# Fitting a minibinder to the strand edge of a PEGA domain

The target is a PEGA domain-containing protein from Bordetella trematum, and the sequence used here may be just one domain of it.

Target sequence: MGANEGLSADSYPDDFYGQWTMFDKTTGQAMYVVTCPWATAVSTAVVAGLGAAFGAADPDRHLVIDGQFVERARMPIVVEGLRLSSVPFPACLTIEGQGMPDIEGPTVEFDFLPGDSYAVEIRRDPYLPWRHTFSL

The site is the edge of a β-strand, together with neighbouring strands and loops. A 63-residue minibinder lays its own first strand along that edge.

Starting binder: MKKKNYYKIKTIYEDDKGIYIKEYIFKREKDKVYLVKITLYDFLKDGINIKIIYDLDNLLILN

Backbone model:
């Protein structure tokens, strides 16, 4: 039972009932949660080609590393007015819930309209989503 | 024509060979956003400057 084999590091009885996070063994991305005995969780993970970890991971907060839920780091983005720096890239950009073209560099400058509010979200693994609202 | 419905997003990347800028112009109308124009700028340290412009026909962005 080595690291990243997709099973929990702990041993459980076959009938141990609980929630199990199925995850991508390569990236640690949480895929879905099953509620079942341990034996069923193991067979489900094997059939799906996924890993299984005890508990219900939050895909936005956690990655599954070595059978453990590891908290995602904060993005190191610095905001100066309408300018962002130290943006991890490439990254997914959303403004007011609208998907925008990907961010392809570490510096982003907006020219938002005055009198409006713009809720910006930036997403890139393994970071927590970054959120900021510009009110002009 | 006034530009009160338009805004820009600019991303800037720099390496040892130059500065690379991608500029998007969007038009916001009610609850819809359209991509109007993409401009790519390369300012290379060897003195080569490249500018590529894509004028789009108000391409509706998903939502």
């Amino acid at each position: 039972m080595g690291a990243n084999e997709g099973l929990s590091a702990d041993s459980y009885p076959d009938d141990f009932y609980g929630q199990w996070t199925m995850f991508d063994k390569t990236t640690g991305q949480a895929m879905y949660v099953v509620t079942c005995p341990w034996a069923t969780a193991v067979s489900t993970a094997v059939v799906a080609g996924l890993g299984a970890a005890f508990g219900a991971a939050d895909p936005d907060r956690h990655l599954v590393i070595d059978g453990q839920f590891v908290e995602r780091a904060r993005m190191p983005i610095v905001v100066e007015g309408l300018r962002l720096s130290s943006v991890p890239f490439p990254a997914c950009l959303t403004i007011e819930g609208q998907g925008m073209p990907d961010i392809e560099g570490p510096t982003v400058e907006f020219d938002f309209l005055p009198g409006d509010s713009y809720a910006v979200e930036i997403r890139r693994d393994p970071y927590l989503p970054w959120r900021h609202t510009f009110s002009l | 024509m006034k530009k009160k419905n338009y805004y820009k997003i600019k991303t800037i990347y720099e390496d040892d060979k130059g500065i690379y800028i991608k500029e998007y112009i969007f038009k916001r109308e009610k609850d819809k956003v359209y991509l109007v124009k993409i401009t790519l700028y390369d300012f290379l340290k060897d003195g080569i400057n490249i500018k590529i412009i894509y004028d789009l026909d108000n391409l509706l962005i998903l939502n």

All structures and binding effects described here are computed, and none come from measurements.

At the start, binder Lys8, Lys10 and Ile12 form backbone hydrogen bonds with target Asp111, Glu109 and Thr107. Because side chains alternate along a strand, binder Tyr7, Ile9, Thr11 and Tyr13 point the other way, toward a largely hydrophobic target surface. Each step changes the template, meaning the best design so far, and is compared with it.

## The paired strand and the residues behind it

Step 1 combines K4L, I9A, V33P and I61F. Once this variant is adopted, the binder is predicted to bind far more loosely. The model finds no convincing pose, so there are no new contacts to inspect. In the template, binder Ile9 rests on target Leu93 and Phe110, Val33 and Ile61 lean on target Gln98, and Lys4 grazes target Leu113. Alanine strips away hydrophobic bulk and proline can disrupt a strand, but neither can be singled out as the cause.

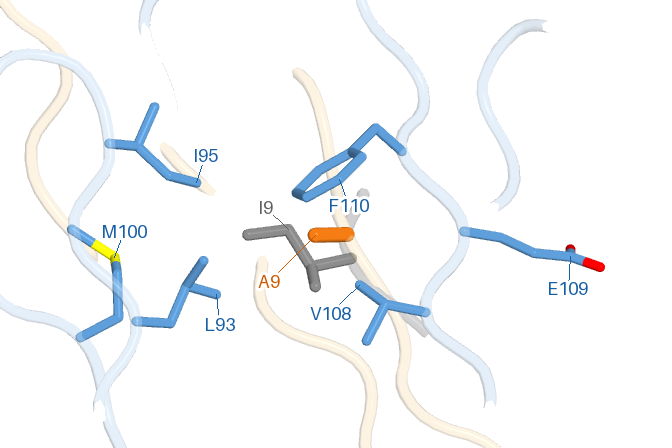
The I9A change near target Leu93, Ile95, Met100 and Phe110, with the old side chain in gray, the new one in orange and target residues in blue. In every panel, a dashed line is a polar contact in that particular model; some don't hold up in repeat predictions, and the text doesn't count them.

Step 2 is Y7F, in the binder's first strand. As long as it is included, the binder is expected to outbind the template. Tyr7 lies against target Phe112, while Phe7 also reaches Ile95 and Tyr118. Removing the hydroxyl plausibly lets the ring settle into these greasy surroundings without burying a polar group.

Elsewhere, binder Tyr24 gains a hydrogen bond to the backbone of target Asp102, and binder Arg28 gains one to the backbone of target Ser117. The salt bridge from binder Lys10 to target Glu109 is lost. Y7F is carried forward in the new template.

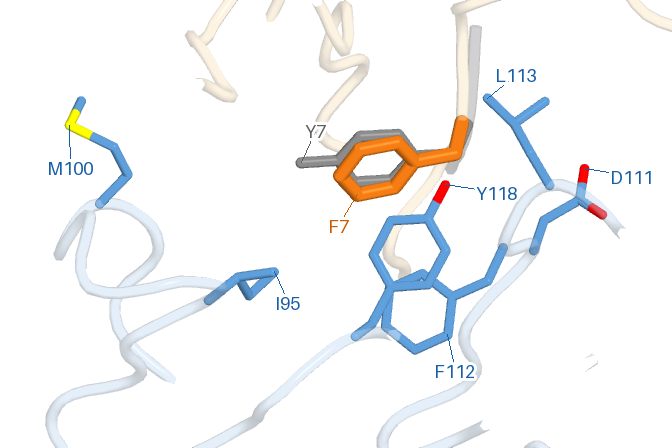
The Y7F change beside target Ile95, Phe112 and Tyr118.

Step 3 puts D31G in the loop between the binder's second and third strands. Given this change, predicted binding drops. Asp31 has no lasting contact with the target, and Gly31 only brushes target Gln98. Binder Val33 gains contacts nearby, but binder Phe7 and Ile9 lose their hold on target Ile95 and Leu93, respectively. A more flexible turn may shift how the sheet sits, though that is an inference.

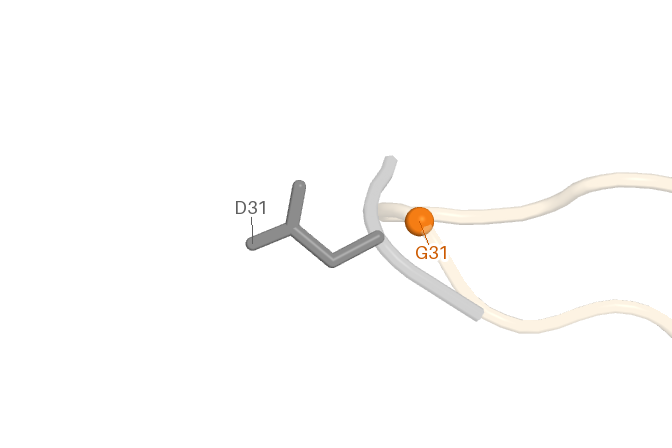
The D31G change, with no target residue close enough to be drawn.

Step 4 returns to the paired strand with K10F. This variant is expected to bind on par with the template. Lysine and phenylalanine make the same backbone hydrogen bond with target Glu109, and the template's lysine has no salt bridge left to lose. The backbone seems to do the work here. Binder Ile9 slips off target Leu93 without evident cost, and the template keeps Lys10.

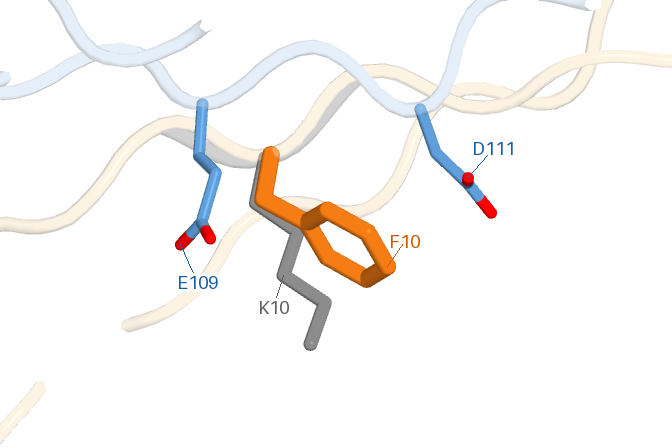
The K10F change next to target Glu109 and Asp111.

Step 5 brings together K2R, Y6Q, I12V and V33S. After these changes, the computed affinity is about the same. Binder Val12 keeps isoleucine's backbone bond and packing with target Thr107, but the shorter side chain no longer reaches Glu109. Ser33 adds a backbone hydrogen bond to target Gln98, while positions 2 and 6 stay on the margins. Small gains and losses may cancel, and none of the changes is kept.

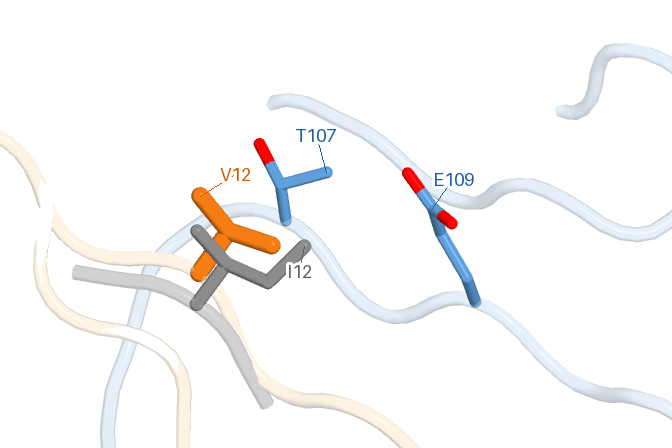
The I12V change alongside target Thr107 and Glu109.

## The second strand and the rim of the site

Step 6 is E29Y, in the binder's second strand. Once it is introduced, the design becomes a far weaker binder in the model. Neither glutamate nor tyrosine holds a steady contact with the target. Binder Phe7 loses target Ile95, but that also happens in step 5 without harm, so the contacts do not explain a drop this large.

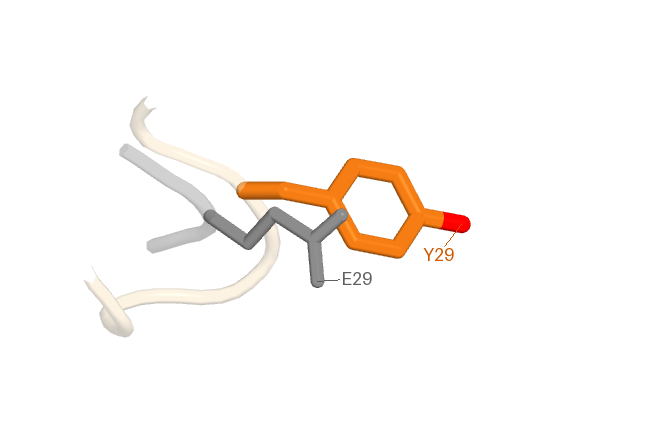
The E29Y change, with no target residue within drawing range.

Step 7 combines F7K, K8P, F26L and R28K. With this variant adopted, the binder is predicted to hold the target far more loosely. It also sits in a different pose. Binder Lys7 gives up the aromatic patch around target Phe112 and merely skims Gln98. Pro8 loses the backbone bond with target Asp111 and lands on Glu96 and Gln98. Leu26 stays on target Met100, while Lys28 moves to target Leu93, Pro101 and Asp102.

Proline has no backbone NH to donate, and lysine is a poor match for a hydrophobic patch. Either could help dislodge the strand, but this step cannot separate them.

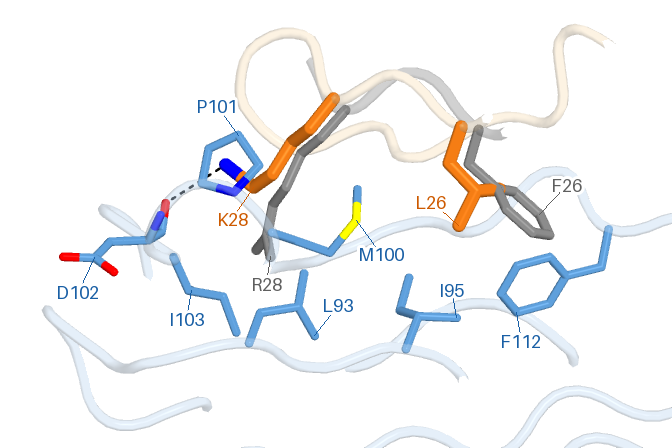
The R28K and F26L changes near target Leu93, Ile95, Met100, Pro101 and Asp102, with the old binder laid onto the new pose.

Step 8 makes K2L in the binder's N-terminal loop. With it included, the binder is expected to track the template closely. Neither side chain settles on the target, and the only contact lost is between binder Tyr13 and target Gly105. The leucine has no apparent job, and the template stays as it is.

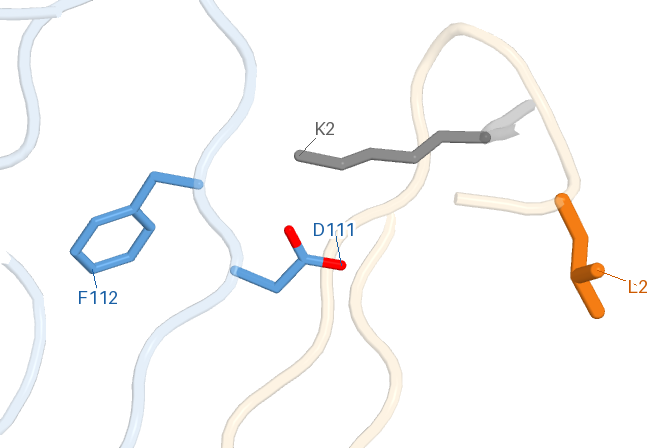
The K2L change, shown with target Asp111 and Phe112.

Step 9 combines K8N, Y13M, F26V and L35E. Given this set, modelled binding falls sharply. Binder Asn8 keeps the backbone bond with target Asp111. Met13 still touches target Phe89 and Pro106 but loses Gly105, and Val26 still meets target Met100. Binder Tyr24 loses its hydrogen bond to target Asp102.

Those losses look modest for such a fall. Trading away aromatic rings and placing the charged Glu35 near target Pro101 may thin the hydrophobic face, though no single change can be blamed.

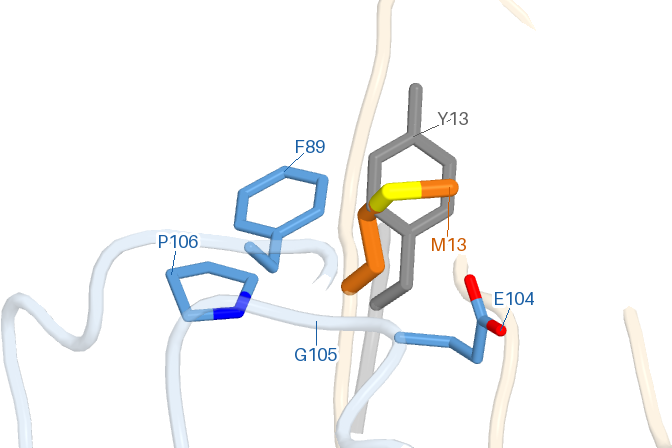
The Y13M change beside target Phe89, Gly105 and Pro106.

## The N-terminal loop and the patch around target Phe112

Step 10 is N5I, in the loop leading into the binder's first strand. This variant is predicted to bind more weakly than the template. Isoleucine, like asparagine, only grazes target Leu113, so the extra hydrophobic surface finds little use. Binder Lys10 regains its salt bridge, but Phe7, Ile9 and Tyr24 lose their respective contacts with target Ile95, Leu93 and Asp102. The cost may be indirect, arising from a shift in how the strand sits.

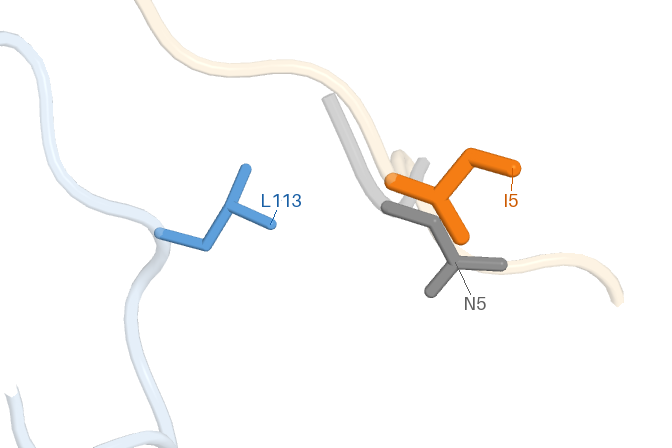
The N5I change near target Leu113.

Step 11 is K2S. After this change, the predicted affinity is lower. Serine makes no steady target contact, just like lysine, and binder Phe7, Ile9 and Tyr24 lose the same contacts as in step 10. Losing the positive charge is not a sufficient explanation, because leucine is tolerated here. Why serine differs is unclear.

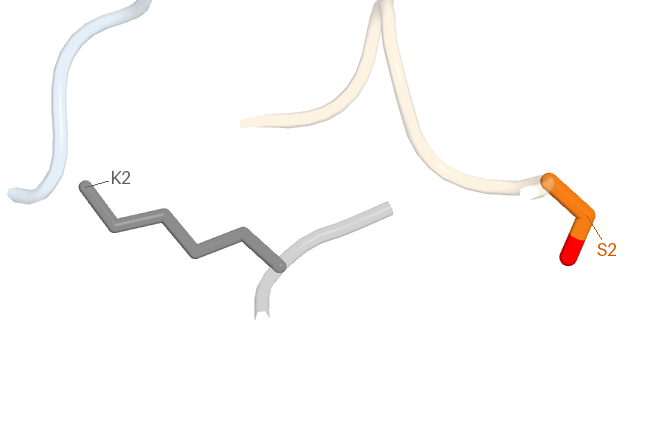
The K2S change, with the old binder laid onto the new pose and no target residue near enough to be drawn.

Step 12 is F7M. Once it is introduced, the design becomes a weaker binder by prediction. Binder Met7 keeps target Phe112 and Tyr118 and picks up Asp111 and Leu113, but lets go of Ile95. Binder Lys4 and Arg28 form salt bridges with target Asp111 and Asp116, respectively, without rescuing the result. A flat, rigid ring probably fills this patch better than a flexible chain does.

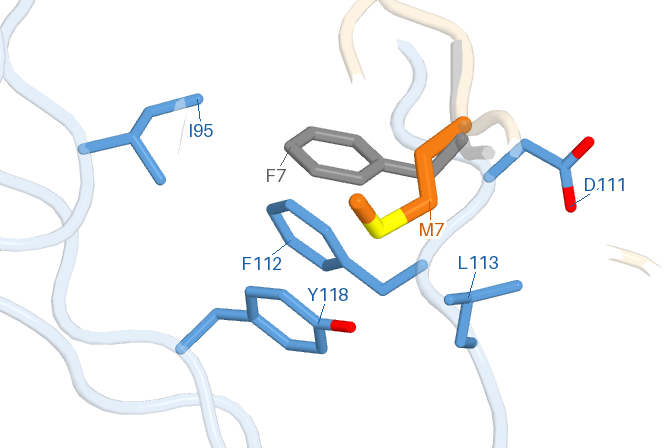
The F7M change among target Ile95, Asp111, Phe112, Leu113 and Tyr118.

Step 13 combines N5P, K8M, F26V and R28F. With this variant adopted, the binder is modelled as binding more loosely. Binder Pro5 leaves target Leu113, while Met8 keeps the strand pairing and adds contact with target Asp111. The smaller Val26 now scarcely reaches target Met100. Phe28 turns toward target Glu96 and Gln98, giving up arginine's hydrogen bond to Ser117.

Binder Lys3 moves in on target Glu96, Asp116 and Tyr118, but apparently does not compensate. The second strand's weaker grip is a plausible cause that the step does not isolate.

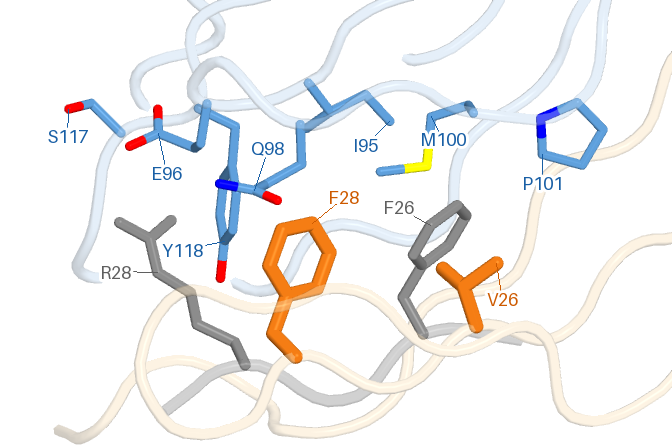
The R28F and F26V changes near target Glu96, Gln98, Met100, Ser117 and Tyr118.

## Along the strand and the loop around target Pro101

Step 14 combines K2L, K10R, F26I and V33A. As long as these are included, the binder is predicted to stay close to the template. Binder Arg10 adds a salt bridge to its backbone bond with target Glu109. Ile26 keeps contact with target Met100, Ala33 sits against target Gln98, and Leu2 stays free. Meanwhile, binder Tyr24 loses its bond to target Asp102. Exposed salt bridges compete with water, which may be why this one brings no net gain.

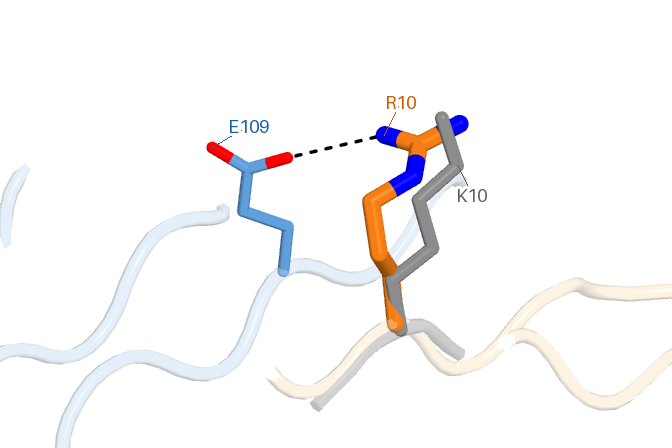
The K10R change next to target Glu109.

Step 15 combines K2R, F7L, F26I and R28M. Given these changes, computed binding stays about level. Binder Leu7 holds only target Phe112, but Ile26 covers target Met100 and Pro101, and Met28 swaps the region around target Ser117 for Gln98 and Met100. Arg2 skims the surface, and binder Lys4 gains a salt bridge to target Asp116. The new contacts may offset the smaller footprint at position 7, so leucine alone cannot be assumed to match phenylalanine.

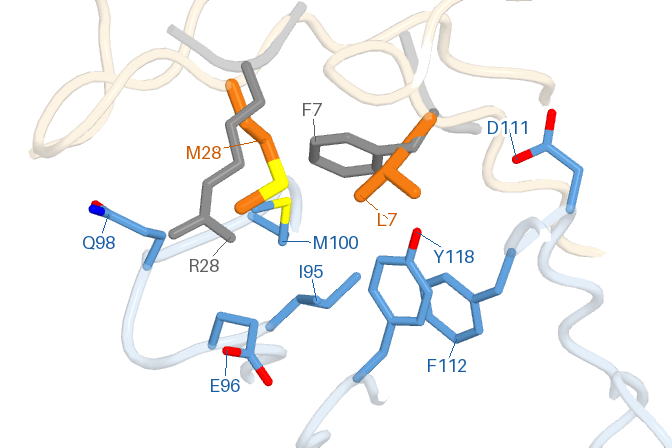
The R28M and F7L changes near target Gln98, Met100, Phe112 and Tyr118, with the old binder laid onto the new pose.

Step 16 combines K2L, T11Y, V33A and L40D. This variant is predicted to bind more strongly than the template. Binder Thr11 rests only on target Ile103. Tyr11 spreads across target Leu93, Pro101, Asp102, Ile103 and Val108, and hydrogen-bonds to the backbone of Pro101. Tyrosine suits such a spot, offering a ring for the hydrophobic side chains and a hydroxyl for the loop's backbone.

Binder Ala33 forms a backbone hydrogen bond to target Gln98, Leu2 brushes target Asp111, and position 40 stays clear of the target. Binder Phe7 loses target Ile95, and the salt bridge from binder Lys22 to target Glu104 goes too. The contacts make T11Y the likeliest contributor, but it is never tested alone. All four changes are carried forward.

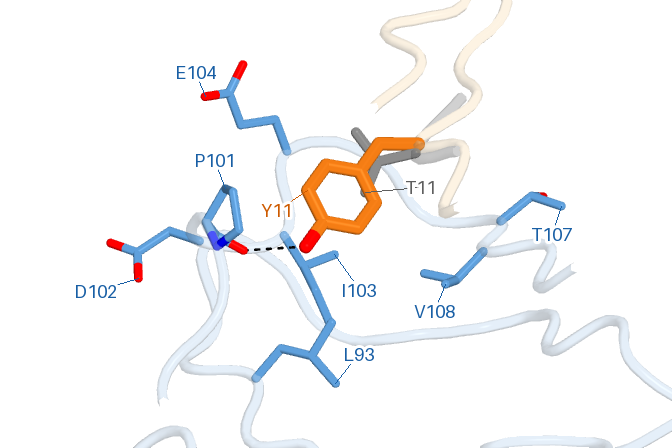
The T11Y change among target Leu93, Pro101, Asp102, Ile103 and Val108.

Step 17 applies K10F to this new template. After it, the predicted affinity is about the same. Binder Phe10 keeps the backbone bond with target Glu109 and leans on that residue, while binder Ile12 loses its own contact there. One contact seems simply to replace another, and Lys10 stays.

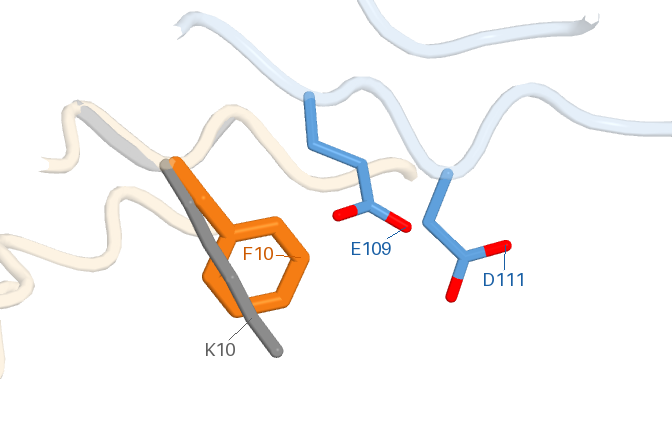
The K10F change on the updated template, beside target Glu109 and Asp111.

## What the target wants from a binder

The best design overall is the one from step 16, carrying K2L, Y7F, T11Y, V33A and L40D. It is predicted to bind far better than the starting binder, and its interface is modelled with confidence.

Final binder: MLKKNYFKIKYIYEDDKGIYIKEYIFKREKDKAYLVKITDYDFLKDGINIKIIYDLDNLLILN

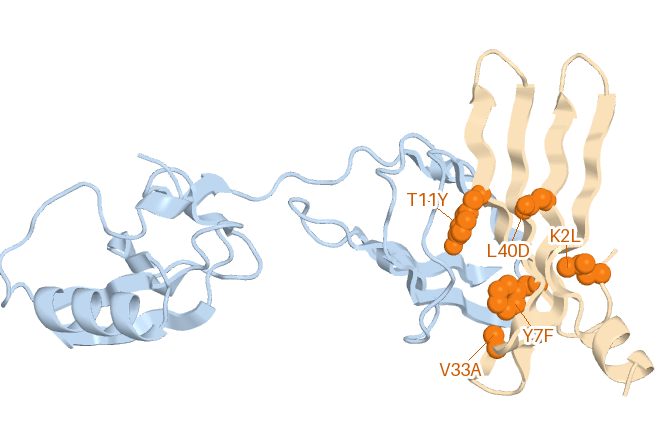
The whole final complex, with the target in pale blue, the binder in pale orange and the side chains that differ from the start as orange spheres.

The predictions favor a strand that pairs through binder positions 8, 10 and 12 with target Asp111, Glu109 and Thr107. These positions chiefly need a backbone able to hydrogen-bond. Position 10 accepts quite different side chains, and added salt bridges bring no clear benefit.

On the strand's other face, the predictions favor hydrophobic bulk. Phenylalanine at binder position 7, against target Phe112 and Tyr118, does better than tyrosine or methionine and is the only gain traced to a single change. The best design also has Ile9 over target Leu93, Ile95, Met100 and Phe110, Tyr11 reaching the loop at target Pro101, and Tyr13 on target Pro106.

The binder's second strand supports this with Tyr24 and Phe26 over target Pro101 and Met100, and Arg28 at target Ser117 and Tyr118. Isoleucine at position 26 and a small residue at position 33 both appear in designs that hold their ground.

The predictions argue against proline in the binder's strands, a charge at position 7, alanine at 9 and valine at 26, although each is seen only alongside other changes. They also discourage treating residues off the interface as free to vary, since K2S, N5I, D31G and especially E29Y each weaken predicted binding at positions that hardly touch the target.